The target is a stress-response A/B barrel domain-containing protein from Actinomycetes, and the sequence used here may be one domain of it. The site combines a short stretch of strand, the helices near the C-terminus and the loop that ends the chain.

Target sequence: MIVNLLRFRFRDDVTEAGRDAVLAAMRRTAGVESAAFGTVGRDLGDPAEGYTHAYCVGVADIAALERYLHDPVHLAGDDVILPSLARLSAVRFTDDADPETGAKMGELVRAKLEKYPDWERQLKAIPA

The binder is a 114-residue nanobody, and both chains are numbered sequentially.

Starting sequence: QVQLVESGGGLVQVGGSLRLSCVVSGSISNFDDIGWYRQAPGKRREMVADIFFFNFTGYAGSVKGRFTISRDNAKKTSYLQMNNVKPEDTGVYYCRLKSGGDYWGQGTQVTVSS

The predicted pose of the binder on its target:
Amino acid sequence: MIVNLLRFRFRDDVTEAGRDAVLAAMRRTAGVESAAFGTVGRDLGDPAEGYTHAYCVGVADIAALERYLHDPVHLAGDDVILPSLARLSAVRFTDDADPETGAKMGELVRAKLEKYPDWERQLKAIPA
Amino acid sequence: QVQLVESGGGLVQVGGSLRLSCVVSGSISNFDDIGWYRQAPGKRREMVADIFFFNFTGYAGSVKGRFTISRDNAKKTSYLQMNNVKPEDTGVYYCRLKSGGDYWGQGTQVTVSS
Repeated sequence: MIVNLLRFRFRDDVTEAGRDAVLAAMRRTAGVESAAFGTVGRDLGDPAEGYTHAYCVGVADIAALERYLHDPVHLAGDDVILPSLARLSAVRFTDDADPETGAKMGELVRAKLEKYPDWERQLKAIPA
Repeated sequence: QVQLVESGGGLVQVGGSLRLSCVVSGSISNFDDIGWYRQAPGKRREMVADIFFFNFTGYAGSVKGRFTISRDNAKKTSYLQMNNVKPEDTGVYYCRLKSGGDYWGQGTQVTVSS
């Protein structure tokens, strides 16, 4: 199992309808075939950390991660999601005993960044 | 506006260790790619190590197990720990930041001597 946990906050200029559209897109991404589980909701952590929501997805293995990263629903969802974010962080973990799992994940992510320059640009435009 | 300043280069004996630093003025985020590249005389600049996309790390095969890249976001600093250095590690070491633009430092010389 490989798990990706995102924490985020919307830009101040995003309307209620805009936030609802982002959350709906995230729910669709969390429900793709390659996702073993996923959810999105309110961040219950310390508000001083600057996040209001969290997204979590689990994929079974590296092969599922590759299908997840390139899923058309996920890619289309990100076009709605990424421009609306004022802050984004990620934590990931795995129960896979293979010591190369992190390196294999990194290669898949590097390949995605190279394949989709618009996705990379949208992601890097999110403030620190 | 964004500037990168490398330090920590110098003369090091074969098998020795050296730690390079790159201080960034301007923004650093978890999405920014920061990396170390090197260039020996008469050769192309090559990737040595990088950190990308929420702390994934990559290494050139020639340095795996010997070099370690890290960063301290609070200090806006990247480090390259070079252990068990070889003559082939001699060159000018540059840090690179991809943060909306593509930024390079001026470089720091590393010379490995026997």

All structures here are computed, so every effect on binding is a prediction rather than a measurement. Each round mutates the parent sequence, the best design so far, and is judged against it.

Round 1 combines S29V, F31M, D33E and F54W, and the set is predicted to weaken binding. In CDR1, Ser29 lies against target Ala128 and Phe31 against target Leu88, Leu123, Lys124 and Ile126, whereas neither replacement holds a steady contact. Glu33 keeps the salt bridge to target Lys124. In CDR2, the larger Trp54 reaches target Leu6 and Leu123 but gives up the backbone hydrogen bond from Phe54 to target Arg92. The pose shifts, and no single mutation can be blamed.

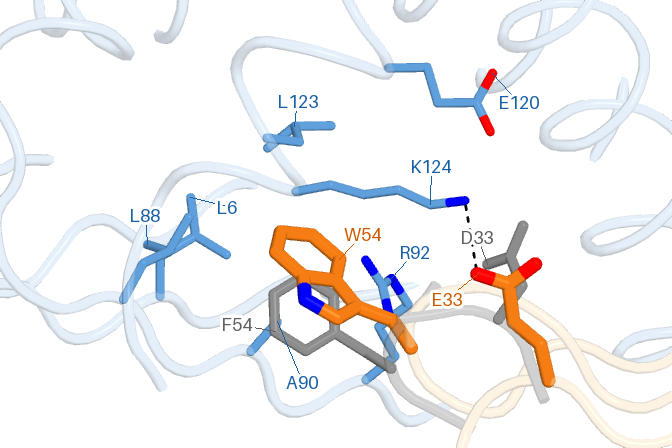
F54W and D33E near target Leu88, Arg92 and Lys124, with old side chains gray, new ones orange and target residues blue. Only one of the repeated predictions is pictured each time, with dashes for its possible hydrogen bonds; only those that persist from model to model count as bonds in the text.

In round 2, S99A is predicted to be harmless. Neither serine nor alanine at this CDR3 position contacts the target steadily, so the hydroxyl seems dispensable. With nothing gained, the parent sequence stays.

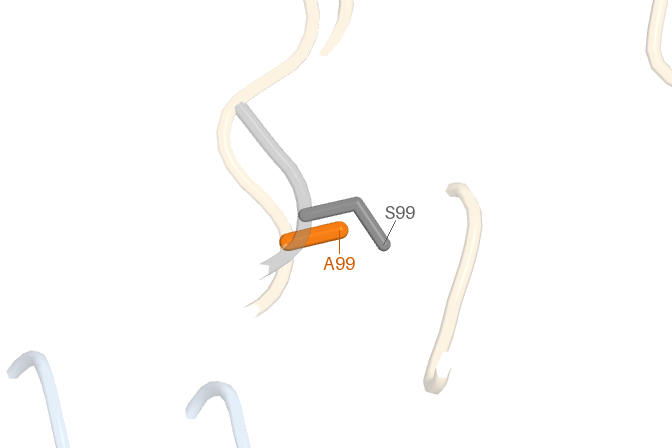
S99A, with no target residue close enough to draw.

Round 3 makes F56L in CDR2, a mutation predicted to be harmful. Phe56 rests against target Arg92, Met105, Gly106 and Val109, and leucine keeps all of these except Gly106. Glycine leaves a helix backbone exposed, and a flat ring probably covers that surface better than a branched side chain.

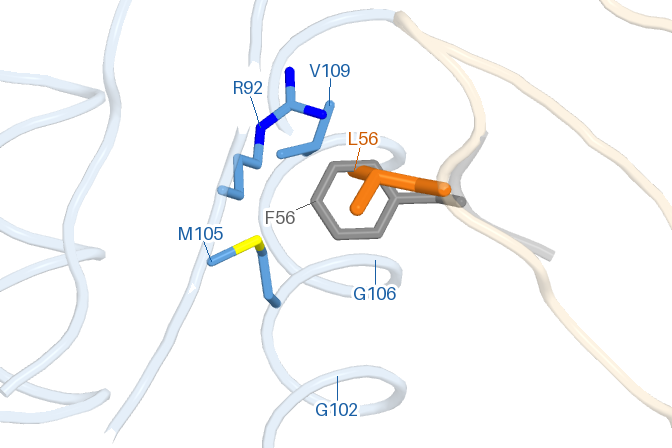
F56L beside target Arg92, Met105, Gly106 and Val109.

D50W, in round 4, is predicted to weaken binding severely. Asp50 in CDR2 forms a salt bridge with target Arg110, and with tryptophan there the model finds no reliable complex. The lost charge, the added bulk or both could be responsible.

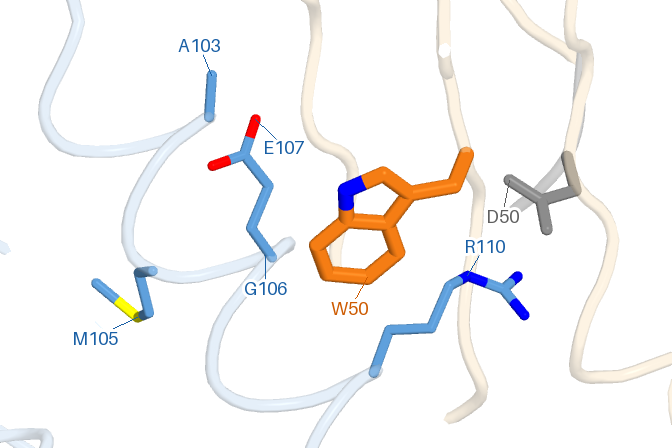
D50W near target Gly106, Glu107 and Arg110.

Round 5 tests F52W, which is predicted to be very harmful. Phe52 in CDR2 lies along a target helix at Gly106, Val109 and Arg110, while the tryptophan variant has no dependable placement. The double ring may be too broad for this close fit.

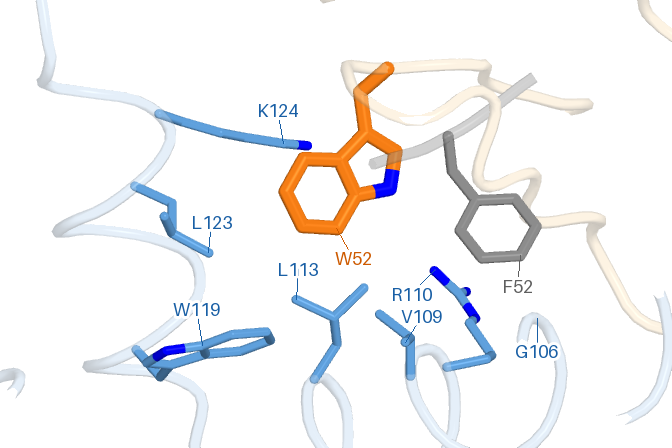
F52W with target Gly106, Val109, Arg110 and Leu113.

In round 6, F52Y is predicted to weaken binding sharply. Tyrosine adds only a hydroxyl to the ring facing target Gly106, Val109 and Arg110, yet the model cannot settle on a complex. The contacts do not explain so large an effect in this background.

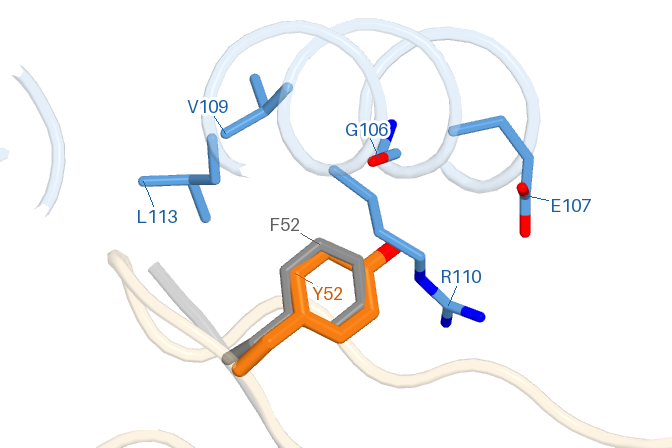
F52Y beside target Gly106, Val109 and Arg110.

Round 7 introduces S29N, and it is predicted to strengthen binding. Where Ser29 simply rests against target Ala128, Asn29 meets Ala125 and forms a backbone-to-backbone hydrogen bond with Ala128. This suggests that CDR1 now pairs better with the target's terminal loop, whose backbone offers polar partners. The variant becomes the parent sequence.

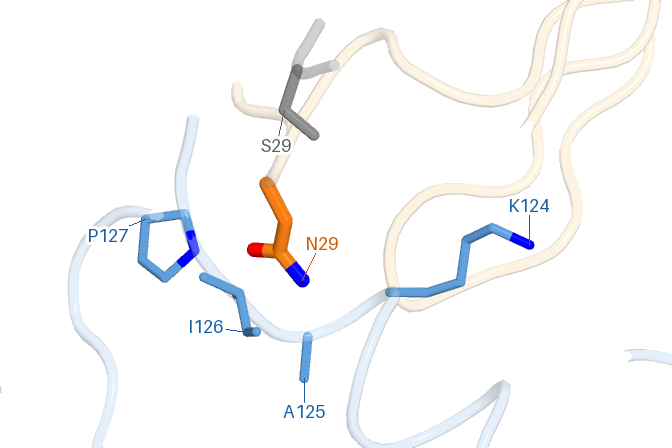
S29N near target Lys124, Ala125, Ile126 and Pro127, with the old binder overlaid on the new pose.

Round 8 brings together F52Y, F53Y, S99A and G100L, a combination predicted to be helpful. Tyr52 stays against target Gly106 and Arg110, leaves Val109 and adds a hydrogen bond to the Gly106 backbone. Tyr53 keeps the hydrophobic contacts of Phe53 with target Val109, Trp119 and Leu123, though not its backbone bond to Arg92. Position 99 only grazes the target before and after. Gly100 in CDR3 likewise just brushes target Lys124, but Leu100 lies against Arg121, Lys124 and Ala125, where long charged side chains offer nonpolar stems.

The added surface and the bond from Tyr52 plausibly outweigh some hydrogen bonds lost from CDR1, but no mutation can take the credit alone. Given round 6, the effect of Tyr52 appears to depend on the surrounding sequence. All four mutations enter the parent sequence.

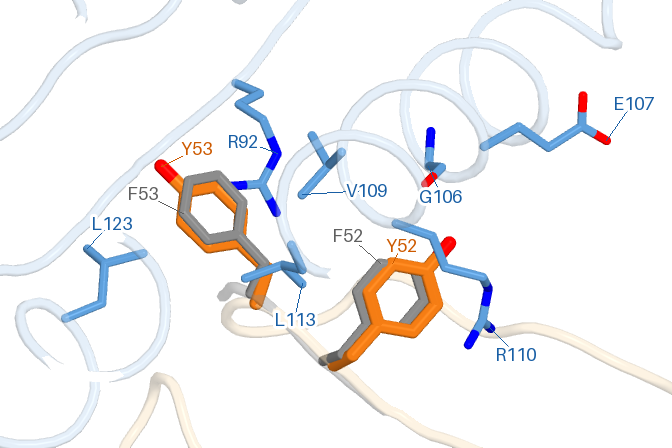
F52Y and F53Y among target Gly106, Val109, Arg110 and Leu123.

In round 9, G101D is predicted to leave binding essentially unchanged, and it is not kept. Neither residue at this CDR3 position has a lasting target contact, so the new charge presumably faces solvent.

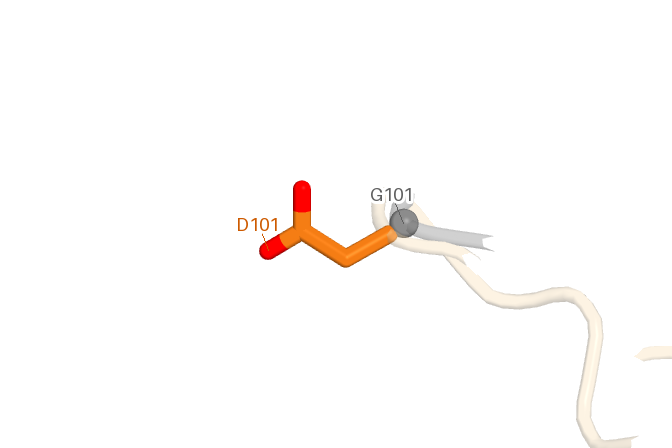
G101D, with no target residue within drawing range.

K98R, in round 10, is predicted to be harmless. Lys98 in CDR3 forms a salt bridge with target Glu120 and a backbone hydrogen bond to target Lys124. Arginine preserves both, although its charge comes close to that of Lys124. Either base seems adequate, and lysine remains.

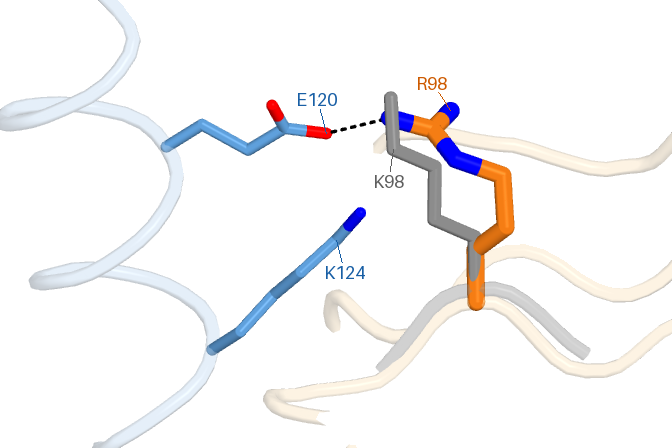
K98R beside target Glu120 and Lys124.

Round 11 makes D32N in CDR1, which is predicted to weaken binding. Asp32 has only a glancing contact with target Lys124, and Asn32 an equally faint one with target Ala128. The effect may be indirect: nearby hydrogen bonds rearrange, and the binder's Phe31 loses target Leu88 and Leu123. Removing a negative charge near a lysine could also contribute.

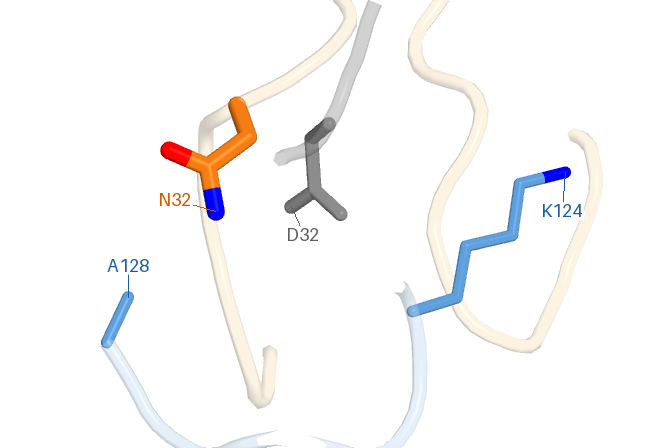
D32N with target Lys124 and Ala128.

In round 12, N29K, Y52R, A99Y and L100F together are predicted to be strongly harmful. No trustworthy complex emerges, so there are no new contacts to compare. Arg52 would put a positive charge where Tyr52 meets target Arg110, and the other mutations add bulk near target Lys124 and Ala128. Repulsion and crowding are both plausible, but cannot be separated.

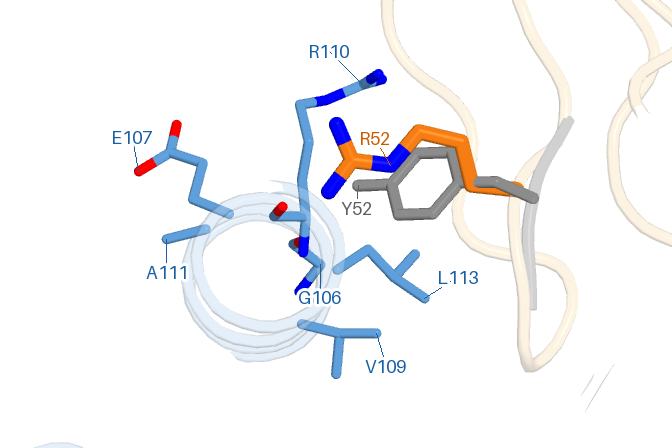
Y52R near target Gly106, Val109 and Arg110, with the variant overlaid on the earlier design's pose.

Round 13 tries D33E alone, and the predicted effect is neutral. Like aspartate, glutamate bridges to target Lys124 while sitting near the like charge of target Glu120. The binder's Lys98 loses its salt bridge to Glu120 without evident cost. Asp33 is retained, and the result suggests that D33E was not the main problem in round 1.

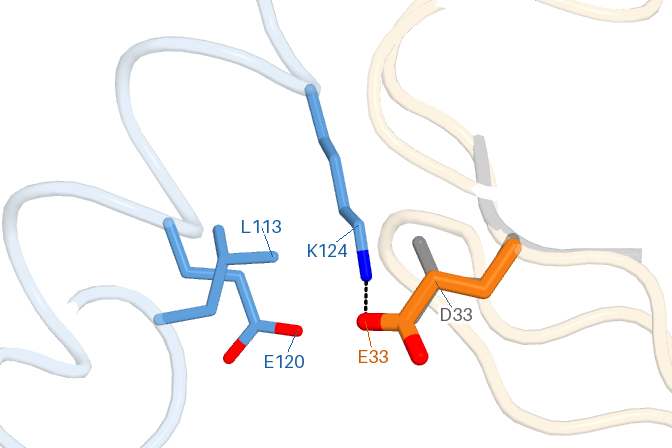
D33E near target Glu120 and Lys124.

N30P, in round 14, is predicted to be helpful. Both asparagine and proline merely skim target Leu88, so the explanation probably lies with their neighbors. Asn29 gains a hydrogen bond to the backbone of target Ile126, Phe31 gains contact with Ile126, and the Phe54 backbone bonds to target Arg92. Other contacts lapse, including Phe31 with target Leu88 and Leu100 with target Arg121. Proline restricts the backbone and may hold CDR1 in a shape that suits the terminal loop. Pro30 joins the parent sequence.

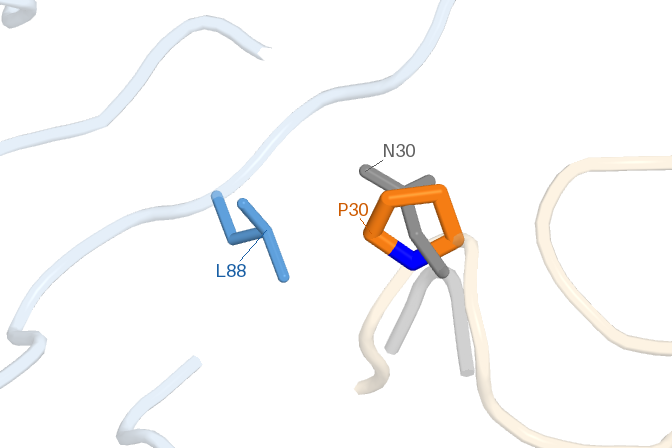
N30P beside target Leu88.

Round 15 repeats K98R in the new parent sequence, where it is predicted to be harmless again. The salt bridge to target Glu120 and the backbone bond to target Lys124 persist, and arginine once more approaches the charge of Lys124. Lys98 stays.

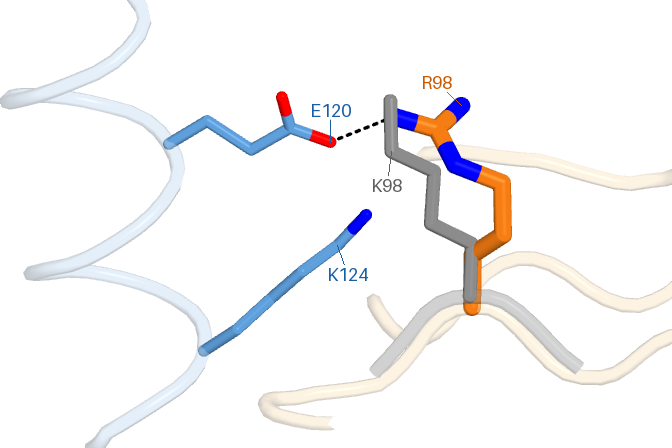
K98R with target Glu120 and Lys124.

Round 16 combines N29S, Y52F, Y53G and L100S, which are predicted to weaken binding. Ser29 still bonds to the target backbone, at Lys124 and Ile126 instead of Ile126 and Pro127. Phe52 lacks the bond to target Gly106, Gly53 abandons target Val109, Trp119 and Leu123, and Ser100 no longer reaches target Lys124 and Ala125. Lost nonpolar coverage is a likely cause, though the mutations are not tested singly here. The parent sequence stands.

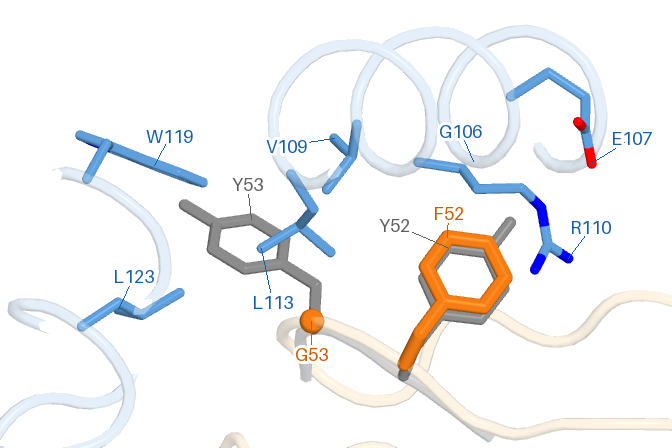
Y52F and Y53G near target Gly106, Val109, Trp119 and Leu123.

In round 17, F54V is predicted to make little difference. Phe54 covers the target strand at Leu88, Ser89 and Ala90 and bonds through its backbone to Arg92, whereas valine only brushes Ala90 and Arg92. The binder may compensate, since Phe31 regains target Leu88 and Tyr53 settles against target Arg92. Phe54 is kept, but its extensive contact does not appear essential.

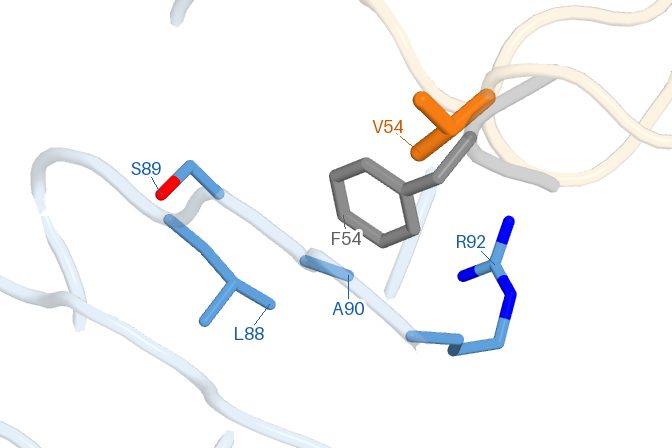
F54V beside target Leu88, Ser89, Ala90 and Arg92.

Round 18 makes Y52F, Y53F, K98R and A99S, and the group is predicted to be harmful. Phe52 regains target Val109 but loses the hydrogen bond to Gly106. Phe53 keeps its hydrophobic partners but loses the backbone bond to target Arg92. Arg98 and Ser99 largely reproduce the earlier contacts. Because exchanging those residues singly had little effect, suspicion falls on the loss of one or both tyrosines. None of these mutations is kept.

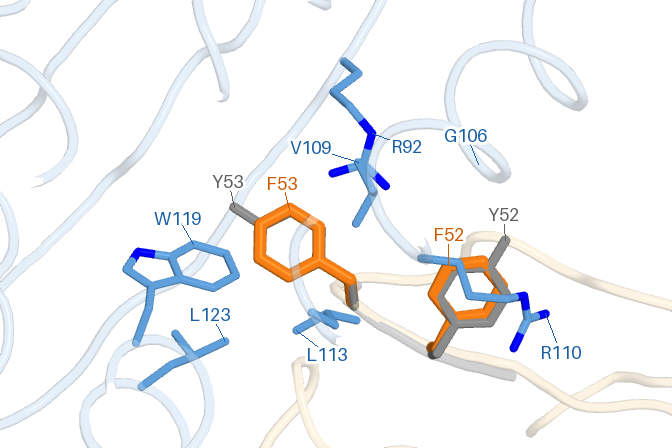
Y52F and Y53F among target Arg92, Gly106, Val109 and Trp119.

The best design is the one from round 14, carrying S29N, N30P, F52Y, F53Y, S99A and G100L. It is predicted to bind much more strongly than the starting nanobody, and its interface is modeled with confidence.

Final sequence: QVQLVESGGGLVQVGGSLRLSCVVSGSINPFDDIGWYRQAPGKRREMVADIYYFNFTGYAGSVKGRFTISRDNAKKTSYLQMNNVKPEDTGVYYCRLKALGDYWGQGTQVTVSS

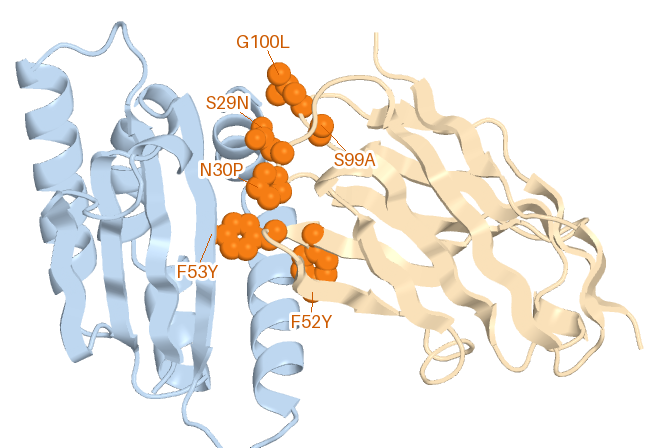
The final complex, with the target pale blue, the binder pale orange and side chains that differ from the start as orange spheres.

For this target, the predictions favor aromatic CDR2 residues over the helical surface: Phe56 against target Met105, Gly106 and Val109, Tyr52 against Gly106 and Arg110, and Tyr53 against Val109, Trp119 and Leu123. The tyrosines are supported only as part of a set that includes Leu100, which covers target Lys124 and Ala125. Complementary charges flank this core, with Asp50 facing target Arg110, either acid at binder position 33 facing Lys124, and lysine or arginine at binder position 98 facing Glu120. At the target's terminal loop, the models favor Asn29 for backbone hydrogen bonds, Pro30 beside it and Phe31 against target Leu123 and Ile126.

Binder positions 54, 99 and 101 tolerate valine, serine or alanine, and aspartate, respectively. The predictions argue against tryptophan at binder positions 50 and 52, tyrosine at 52 without its accompanying mutations, leucine in place of Phe56, and asparagine in place of Asp32.